Designing a minibinder against Bacillaceae methylmalonyl-CoA/ethylmalonyl-CoA epimerase

The target is methylmalonyl-CoA/ethylmalonyl-CoA epimerase from Bacillaceae.

Target sequence: MASSIDHIVIAVKDLEKSKQLFSTILKGEFLKEMVLPEQNARAAYFLVGGIVIGLETPLSEKGDIHNFLERRGEGLHHIAFNIDEIDDLHSRLLDSEVKVAGFKKSHGLRKELFTHPKSSFGLLLQLIEWEQPFKESLEKRIETL

Starting binder sequence: SEEEEEELEELEELLEEIEEEGDDNFIKNYSKYSSVVRYVAWLPDDLSIEEAKEDIKENFKDYSELIIKLGLALLEILM

Modelled complex:
């Protein structure tokens, strides 16, 4: 069902300072930095201990990362798990009364669900089933985060 | 539950409407949908339903009406 961690996102105020921790101090491999215009955010991605870490900072005074920082400070925004048979998992989550949202249509990319932090102990969980060829290509997955 | 499944089906229908009106680039549409879900999930716990609705409308005021409807529908499901 859950097979691995796909990525972790951390909301940060100072992107360049946070990159120093994950690259220079933790010796993470820099993968990519990009603008996420629909999220009003800039993201830097590192591979650290086999796990993709996304550092996200807001581009403006609106959007989810800005709101997160204003209300909760810097911290863990979400954890994404790779899922086998996500439609079955969705049914089990509903049966367990976990508050979930998202959609199951992949469009040749991925199916995904999010669990609400109130249902997951303060964690926003992203649950992903990737389509091929993204399932076997980190480089291609990064471009779609 | 059957009621929760019906709510998710209504959400899926709304997402299909957004795709029909949305950008030809599916990755961009996914980013937009994910950003709405993430935003609603992290709304402050102490907002009333009416305060949450107004917050969503203000944050997404420059987006299409379907994006605002998506946010409001997600609020109903996640709250």
């Amino acid at each position: 069902m859950a097979s691995s961690i796909d990525h972790i996102v951390i909301a940060v105020k100072d992107l360049e300072k946070s990159k120093q921790l994950f690259s220079t101090i933790l010796k993470g491999e820099f993968l990519k930095e990009m603008v996420l215009p629909e999220q009003n955010a800039r993201a830097a991605y590192f591979l650290v201990g086999g796990i993709v870490i996304g550092l996200e900072t807001p581009l403006s005074e609106k959007g989810d990362i800005h709101n997160f920082l204003e209300r909760r400070g810097e911290g863990l925004h979400h954890i994404a798990f790779n899922i086998d048979e996500i439609d079955d998992l969705h049914s089990r989550l509903l049966d367990s009364e976990v508050k979930v949202a998202g959609f199951k249509k992949s469009h040749g990319l991925r199916k995904e669900l999010f669990t609400h932090p109130k249902s997951s102990f303060g964690l926003l969980l992203q649950l992903i089933e990737w389509e091929q060829p993204f399932k076997e290509s980190l480089e291609k997955r990064i471009e779609t985060l | 539950s059957e009621e929760e499944e019906e709510e998710l089906e209504e959400l899926e229908e709304l997402l299909e409407e957004i795709e029909e009106e949305g950008d030809d680039n599916f990755i961009k549409n996914y980013s937009k949908y994910s950003s709405v879900v993430r935003y609603v999930a992290w709304l402050p716990d102490d907002l009333s339903i009416e305060e949450a609705k107004e917050d969503i409308k203000e944050n997404f005021k420059d987006y299409s009406e379907l994006i605002i409807k998506l946010g409001l529908a997600l609020l109903e499901i996640l709250m």

All structures and binding effects described here are predicted by computation and have not been measured in a laboratory.

What does Asn59Tyr, in the binder's third helix, do to the starting design?

Prediction: The modelled interaction gets stronger, and this variant becomes the parent for further mutations. Asn59 hydrogen-bonds to the backbone of target Gly63, whereas tyrosine lies against target Lys62 and Gly63. A broad ring probably covers this loop better than a small amide can.

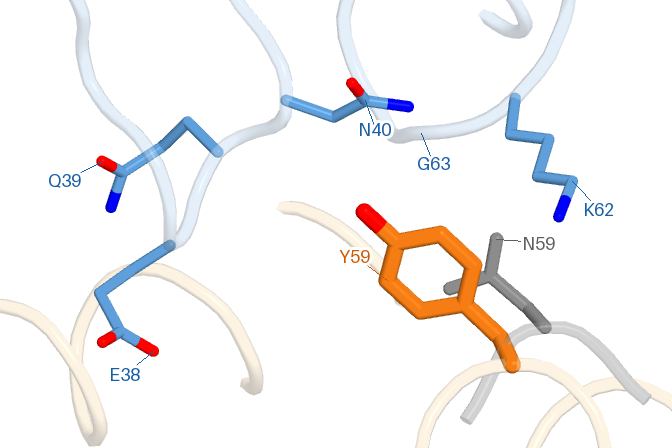
Asn59Tyr near target Asn40, Lys62 and Gly63, with the old side chain gray, the new one orange and target residues blue. Here and below, any dashes link polar atoms that lie close in one sampled model; the text counts only contacts that most of the models share.

How does the parent respond to Leu11Glu, Glu16Gln, Glu19Asp and Tyr39Val?

Prediction: The variant scores below the parent and is dropped. Glu11 gains a hydrogen bond to the backbone of target Gly102, and Asp19 adds a salt bridge to target Lys104. However, Gln16 loses touch with target Lys105, and Val39 only grazes target Asp64, where tyrosine covered both Gly63 and Asp64. The lost packing may outweigh the polar gains.

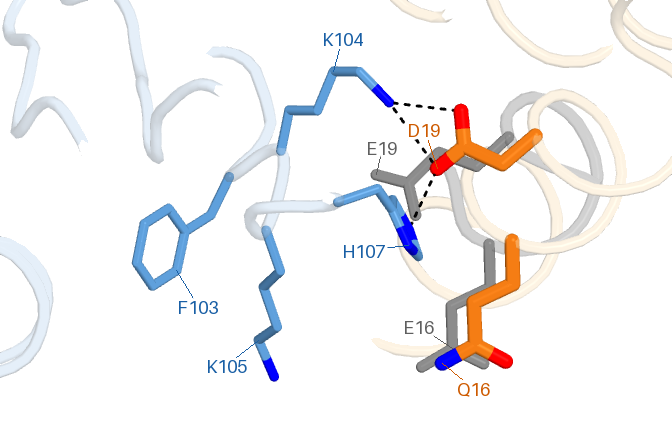
Glu19Asp and Glu16Gln beside target Lys104, Lys105 and His107.

What happens with Ser31Arg and Ala41Met, both in the second helix?

Prediction: The modelled interaction is essentially unchanged, so the parent stays. Arg31 gives up serine's backbone hydrogen bond to target Gln39 and bonds to the backbone of target Leu145. Met41 adds target His116 to alanine's contacts with Pro117 and Leu124. Binder Leu15 and Tyr63 lose contacts, which may offset the gains.

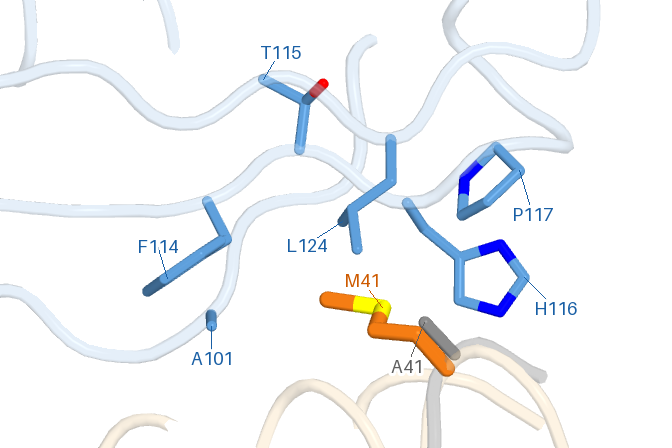
Ala41Met among target His116, Pro117 and Leu124.

What follows from combining Tyr39Gln with Trp42His?

Prediction: This variant scores far below the parent, and no reliable bound arrangement emerges. In the parent, Tyr39 covers target Gly63 and Asp64, while Trp42 nestles among target Phe68, Arg72, His77, Pro117 and Leu124 and hydrogen-bonds to His77. Shrinking both aromatic side chains plausibly removes an anchor, though their effects cannot be separated.

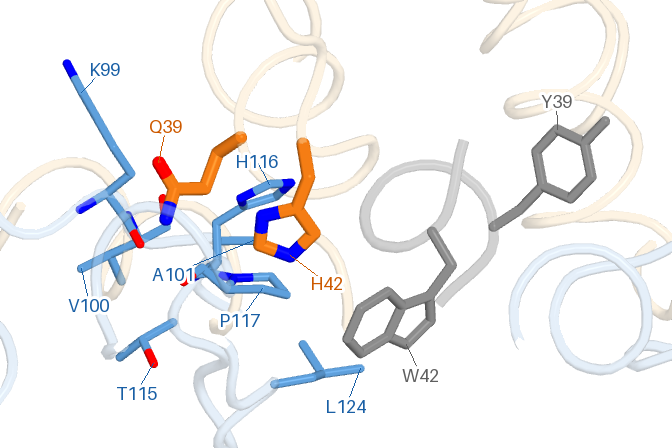
Trp42His and Tyr39Gln, with the variant laid onto the parent's pose, shown with target His116, Pro117 and Leu124.

How do Leu8Gln, Tyr30Ala, Arg38Phe and Ile77Gln fare together?

Prediction: They strengthen the modelled interaction, and all four pass into the new parent. Phe38 gives up arginine's salt bridges to target Glu56 and Asp64, but retains the other neighbors and adds target Phe114 and Leu124, which suggests that a nonpolar ring suits this site. Gln77 gains a hydrogen bond to the backbone of target Val100, and Gln8 keeps leucine's contact with target Leu94. Ala30 loses tyrosine's hydrogen bonds to the backbone of target Lys105, Ser106 and Arg110. The credit belongs to the set as a whole.

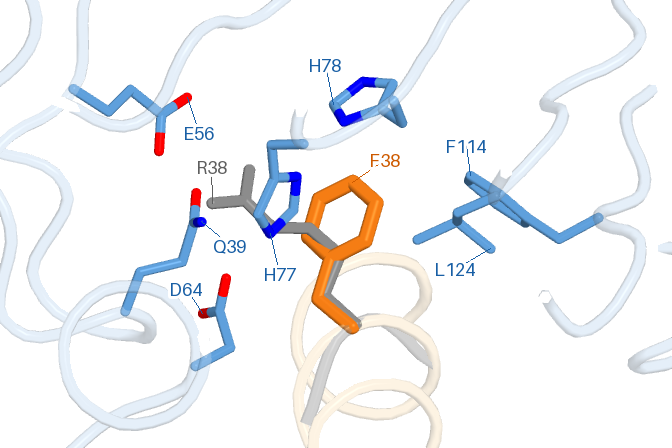
Arg38Phe among target Glu56, Asp64, His77, His78, Phe114 and Leu124.

What is the effect of Phe26His with Leu74Tyr?

Prediction: The variant scores level with the parent and is not kept. His26 still meets target Leu109 but loses Gly108, while Tyr74 keeps leucine's contact with target Ala101 and adds a hydrogen bond to its backbone. The changes may cancel, or both may matter little.

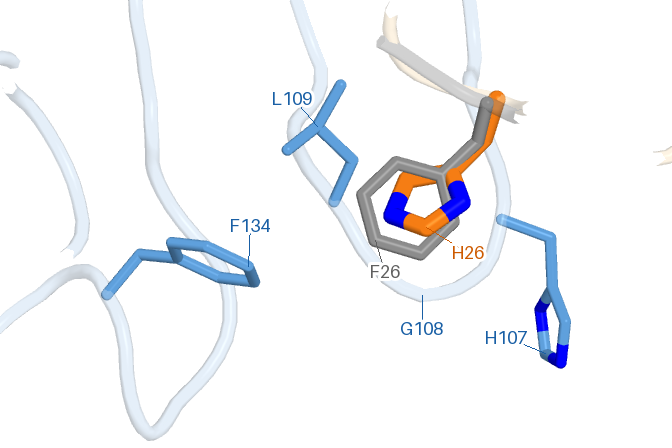
Phe26His near target Gly108 and Leu109.

What if Tyr59Asn is paired with Ile67Val?

Prediction: The modelled interaction gets weaker, so Tyr59 stays. In this parent, tyrosine covers target Lys62 and Gly63 and hydrogen-bonds to target Asn40 and the Glu38 backbone. Asparagine merely brushes Gly63. Neither residue at binder position 67 has a lasting target contact, so the reversion is the likelier cause, in keeping with the earlier gain from Asn59Tyr.

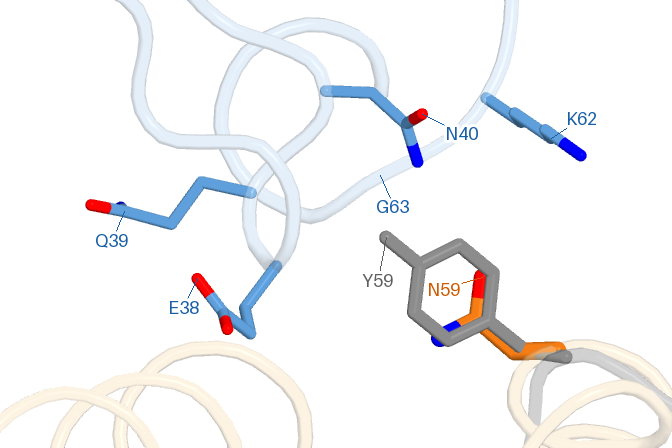
Tyr59Asn beside target Glu38, Asn40, Lys62 and Gly63.

How does Asp45Glu, in the loop after the second helix, compare?

Prediction: There is no appreciable change in the modelled interaction, and Asp45 is retained. Both acids touch target Arg71 and form a salt bridge with it, so the extra methylene seems unimportant.

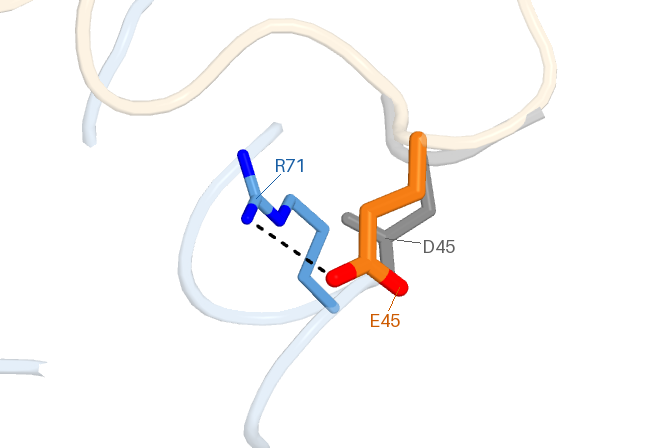
Asp45Glu next to target Arg71.

What do Ser31Arg and Ala41Met do in the current parent?

Prediction: This time the pair scores above the parent, and the variant takes its place. Ser31 has no lasting contact here, whereas Arg31 reaches the backbone of target Leu145, despite lying near the like charge of target Lys32. Met41 extends alanine's contacts with target Pro117 and Leu124 to Phe114, Thr115 and His116, and forms a backbone hydrogen bond with His116. The same pair was neutral earlier, so its value appears to depend on the intervening mutations, perhaps including nearby Phe38.

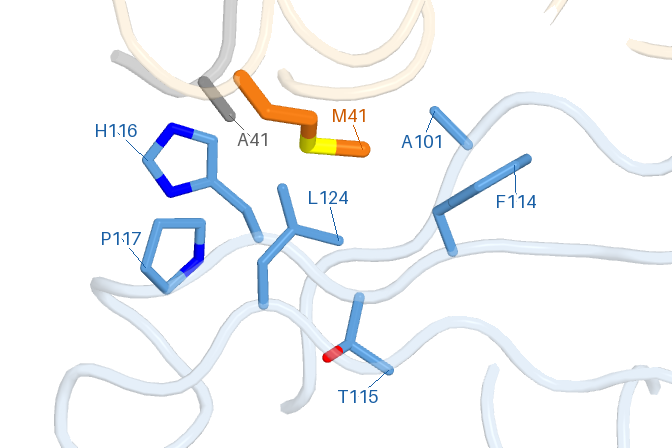
Ala41Met alongside target Phe114, Thr115, His116, Pro117 and Leu124.

What comes of Leu11Trp, Phe38His, Gln77Trp and Leu78Asp?

Prediction: The modelled interaction becomes much weaker, and the set is discarded. His38 keeps target Asp64 and His77 but loses His78, Phe114 and Leu124. Trp11 reaches only target Gly102, as leucine did. Trp77 and Asp78 both form backbone hydrogen bonds to target Lys99, but leave Ala101, and glutamine's bond to the Gly102 backbone disappears. Reduced nonpolar packing at binder positions 38 and 78 is a plausible cause.

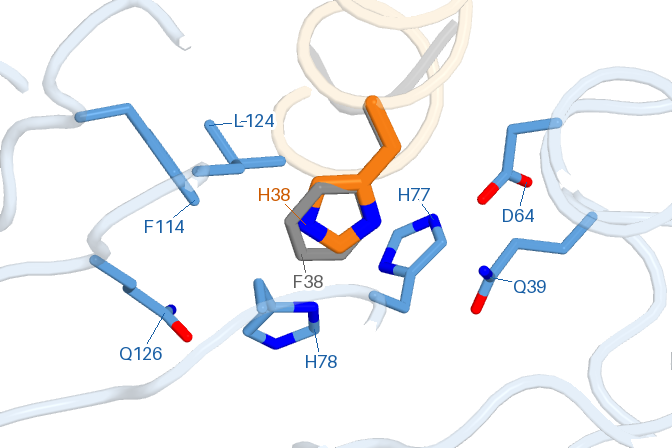
Phe38His with target Asp64, His77, His78, Phe114 and Leu124.

How does Gln8Met, in the first helix, fare alone?

Prediction: It scores below the parent, which keeps Gln8. Methionine touches target His90 and Phe103 but cannot reproduce glutamine's hydrogen bond to the Phe103 backbone. The bond between binder Met41 and target His116 also disappears. A polar tip seems more useful here than added nonpolar contact.

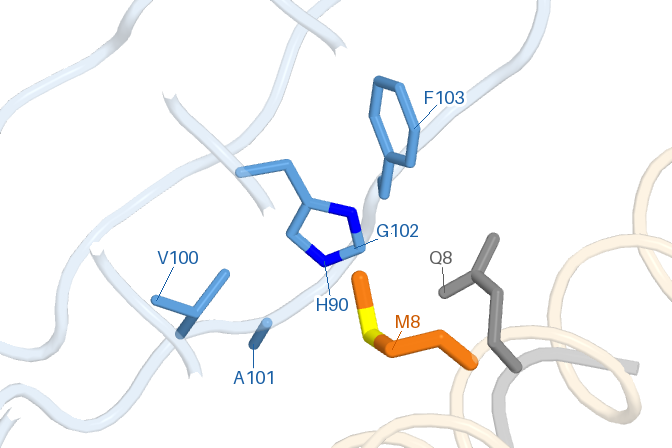
Gln8Met near target His90 and Phe103.

What do Ser34Gln, Phe38Trp, Leu74Ile and Leu78Arg do as a group?

Prediction: A weaker modelled interaction results, and none is kept. Gln34 hydrogen-bonds to target Glu112, which serine only skims, and Trp38 adds target Gln39 and Gln126 to phenylalanine's neighbors. Position 74 remains marginal. Arg78 bonds to target His116 through the backbone but loses leucine's packing with Lys99 and Ala101, and binder Met41 loses its own bond to His116. These losses may outweigh the larger ring's reach.

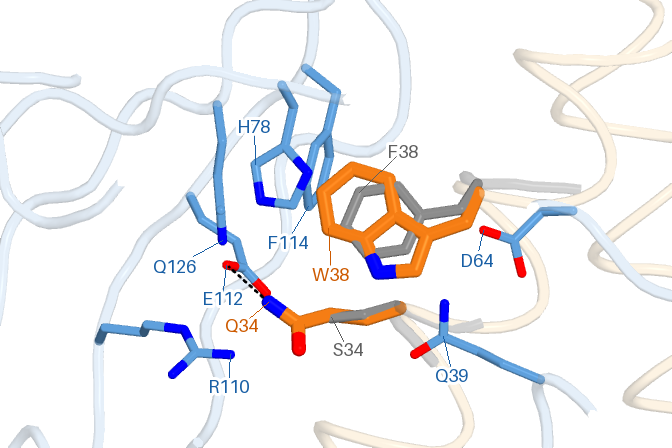
Phe38Trp and Ser34Gln near target Gln39, Glu112, Phe114 and Gln126.

What happens with Ile27Thr, Tyr39Ser, Met41Val and Trp42Phe?

Prediction: The variant falls far below the parent and has no dependable placement on the target. All four side chains shrink where the parent makes contact: Ile27 with target Thr144, Tyr39 with target Gly63, Met41 with target Phe114 through Pro117, and Trp42 with the pocket around target His77. Phenylalanine also lacks tryptophan's hydrogen-bonding NH. As before, changing positions 39 and 42 together accompanies a collapse.

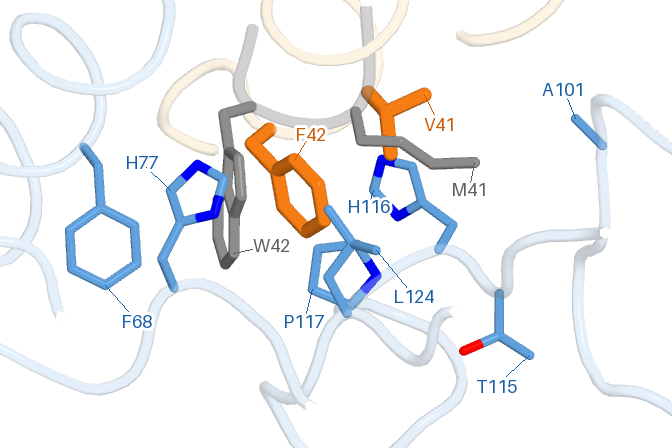
Trp42Phe and Met41Val, with the variant laid onto the parent's pose, near target Phe68, His77, His116, Pro117 and Leu124.

What does Glu19Ile, in the first helix, do by itself?

Prediction: It greatly weakens the modelled interaction, so Glu19 remains. The contacts do not explain this: glutamate has no steady partner in this parent, while Ile19 and binder Leu15 both gain contact with target His107. Lost attraction to target Lys104, or a less favorable first helix, is possible but unproven.

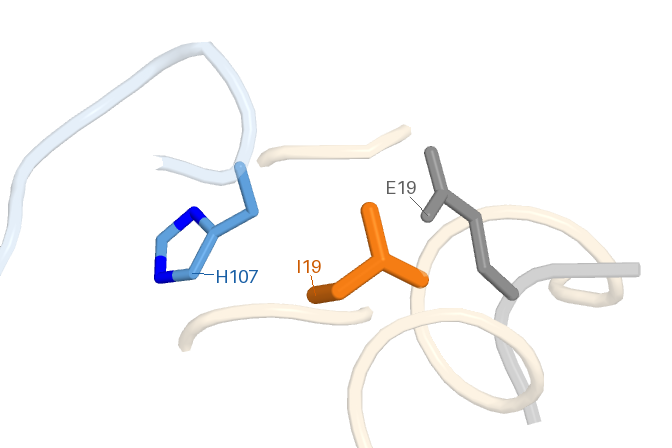
Glu19Ile beside target His107.

How does the combination of Ala30Val, Arg31Met, Trp42Met and Gln77Glu compare?

Prediction: It scores below the parent and is set aside. Val30 makes firmer contact, with target Ser106 and Leu109, and Glu77 preserves glutamine's contacts. Met31 trades the bond to target Leu145 for contact with Arg110. Met42 still reaches target Phe68, His77 and Leu124 and adds Asp64, but loses Arg72, Pro117 and the hydrogen bonds to His77. A flexible chain may only partly replace the indole ring.

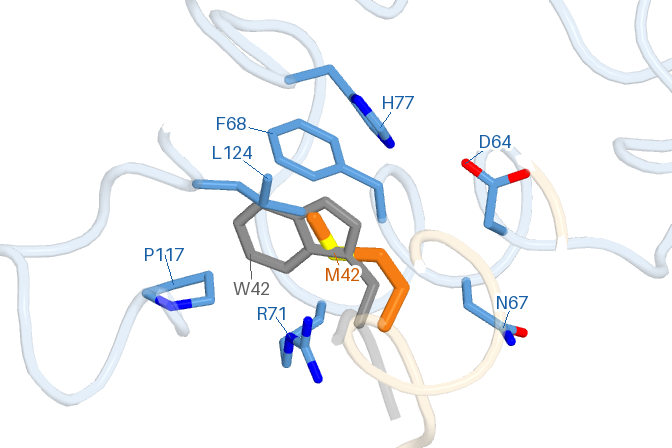
Trp42Met among target Asp64, Phe68, His77, Pro117 and Leu124.

What is the result of Leu15Phe with Val36Ser?

Prediction: The modelled interaction gets far weaker, and the parent stands. Phe15 meets target Lys104 just as leucine does, and neither residue at binder position 36 holds a target contact. Binder Glu4 and Leu78 lose contacts while others are gained, which hardly explains so large a drop. Disturbed packing within the binder is one possibility.

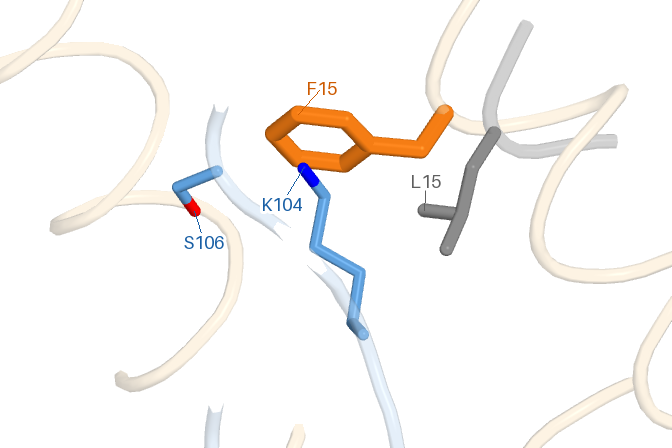
Leu15Phe near target Lys104 and Ser106.

And what does Leu15Ile do?

Prediction: It scores about the same as the parent, so Leu15 is kept. Both isomers rest against target Lys104, and binder Glu4 loses contact with target Leu94 at no evident cost. Either aliphatic shape seems acceptable.

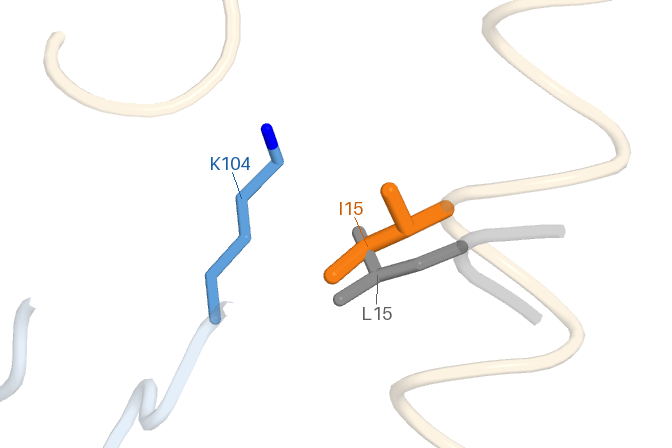
Leu15Ile next to target Lys104.

The best design overall carries Leu8Gln, Tyr30Ala, Ser31Arg, Arg38Phe, Ala41Met, Asn59Tyr and Ile77Gln. It scores far above the starting design, and its interface is predicted with confidence.

Final binder sequence: SEEEEEEQEELEELLEEIEEEGDDNFIKNARKYSSVVFYVMWLPDDLSIEEAKEDIKEYFKDYSELIIKLGLALLEQLM

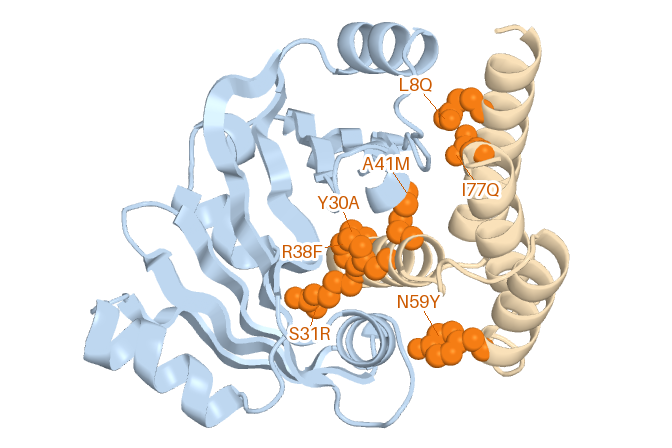
The whole final complex, with the target pale blue, the binder pale orange and side chains that differ from the start as orange spheres.

What does this target want from a binder?

The predictions favor large, mostly nonpolar side chains on the binder's second helix. Phe38, Met41 and Trp42 share target Leu124 and together cover the surface around His77, Phe114 and Pro117, with tryptophan also hydrogen-bonding to His77. Support for these residues comes from combined mutations. Single mutations give more direct support to Tyr59 against the target's Lys62 and Gly63 loop, Gln8 at the target's Phe103 backbone, and Glu19 over isoleucine.

Around this center, the favored design places Arg31 at the backbone of target Leu145, and Gln77 and Leu78 along target Lys99 to Gly102. Either acid serves at binder position 45, and leucine or isoleucine at 15. The predictions argue against shrinking Tyr39 and Trp42 together. They also counsel caution with histidine or tryptophan at 38, a charge at 78, and Phe15 paired with Ser36, each tested only in combination. Extra contacts alone do not ensure stronger predicted binding.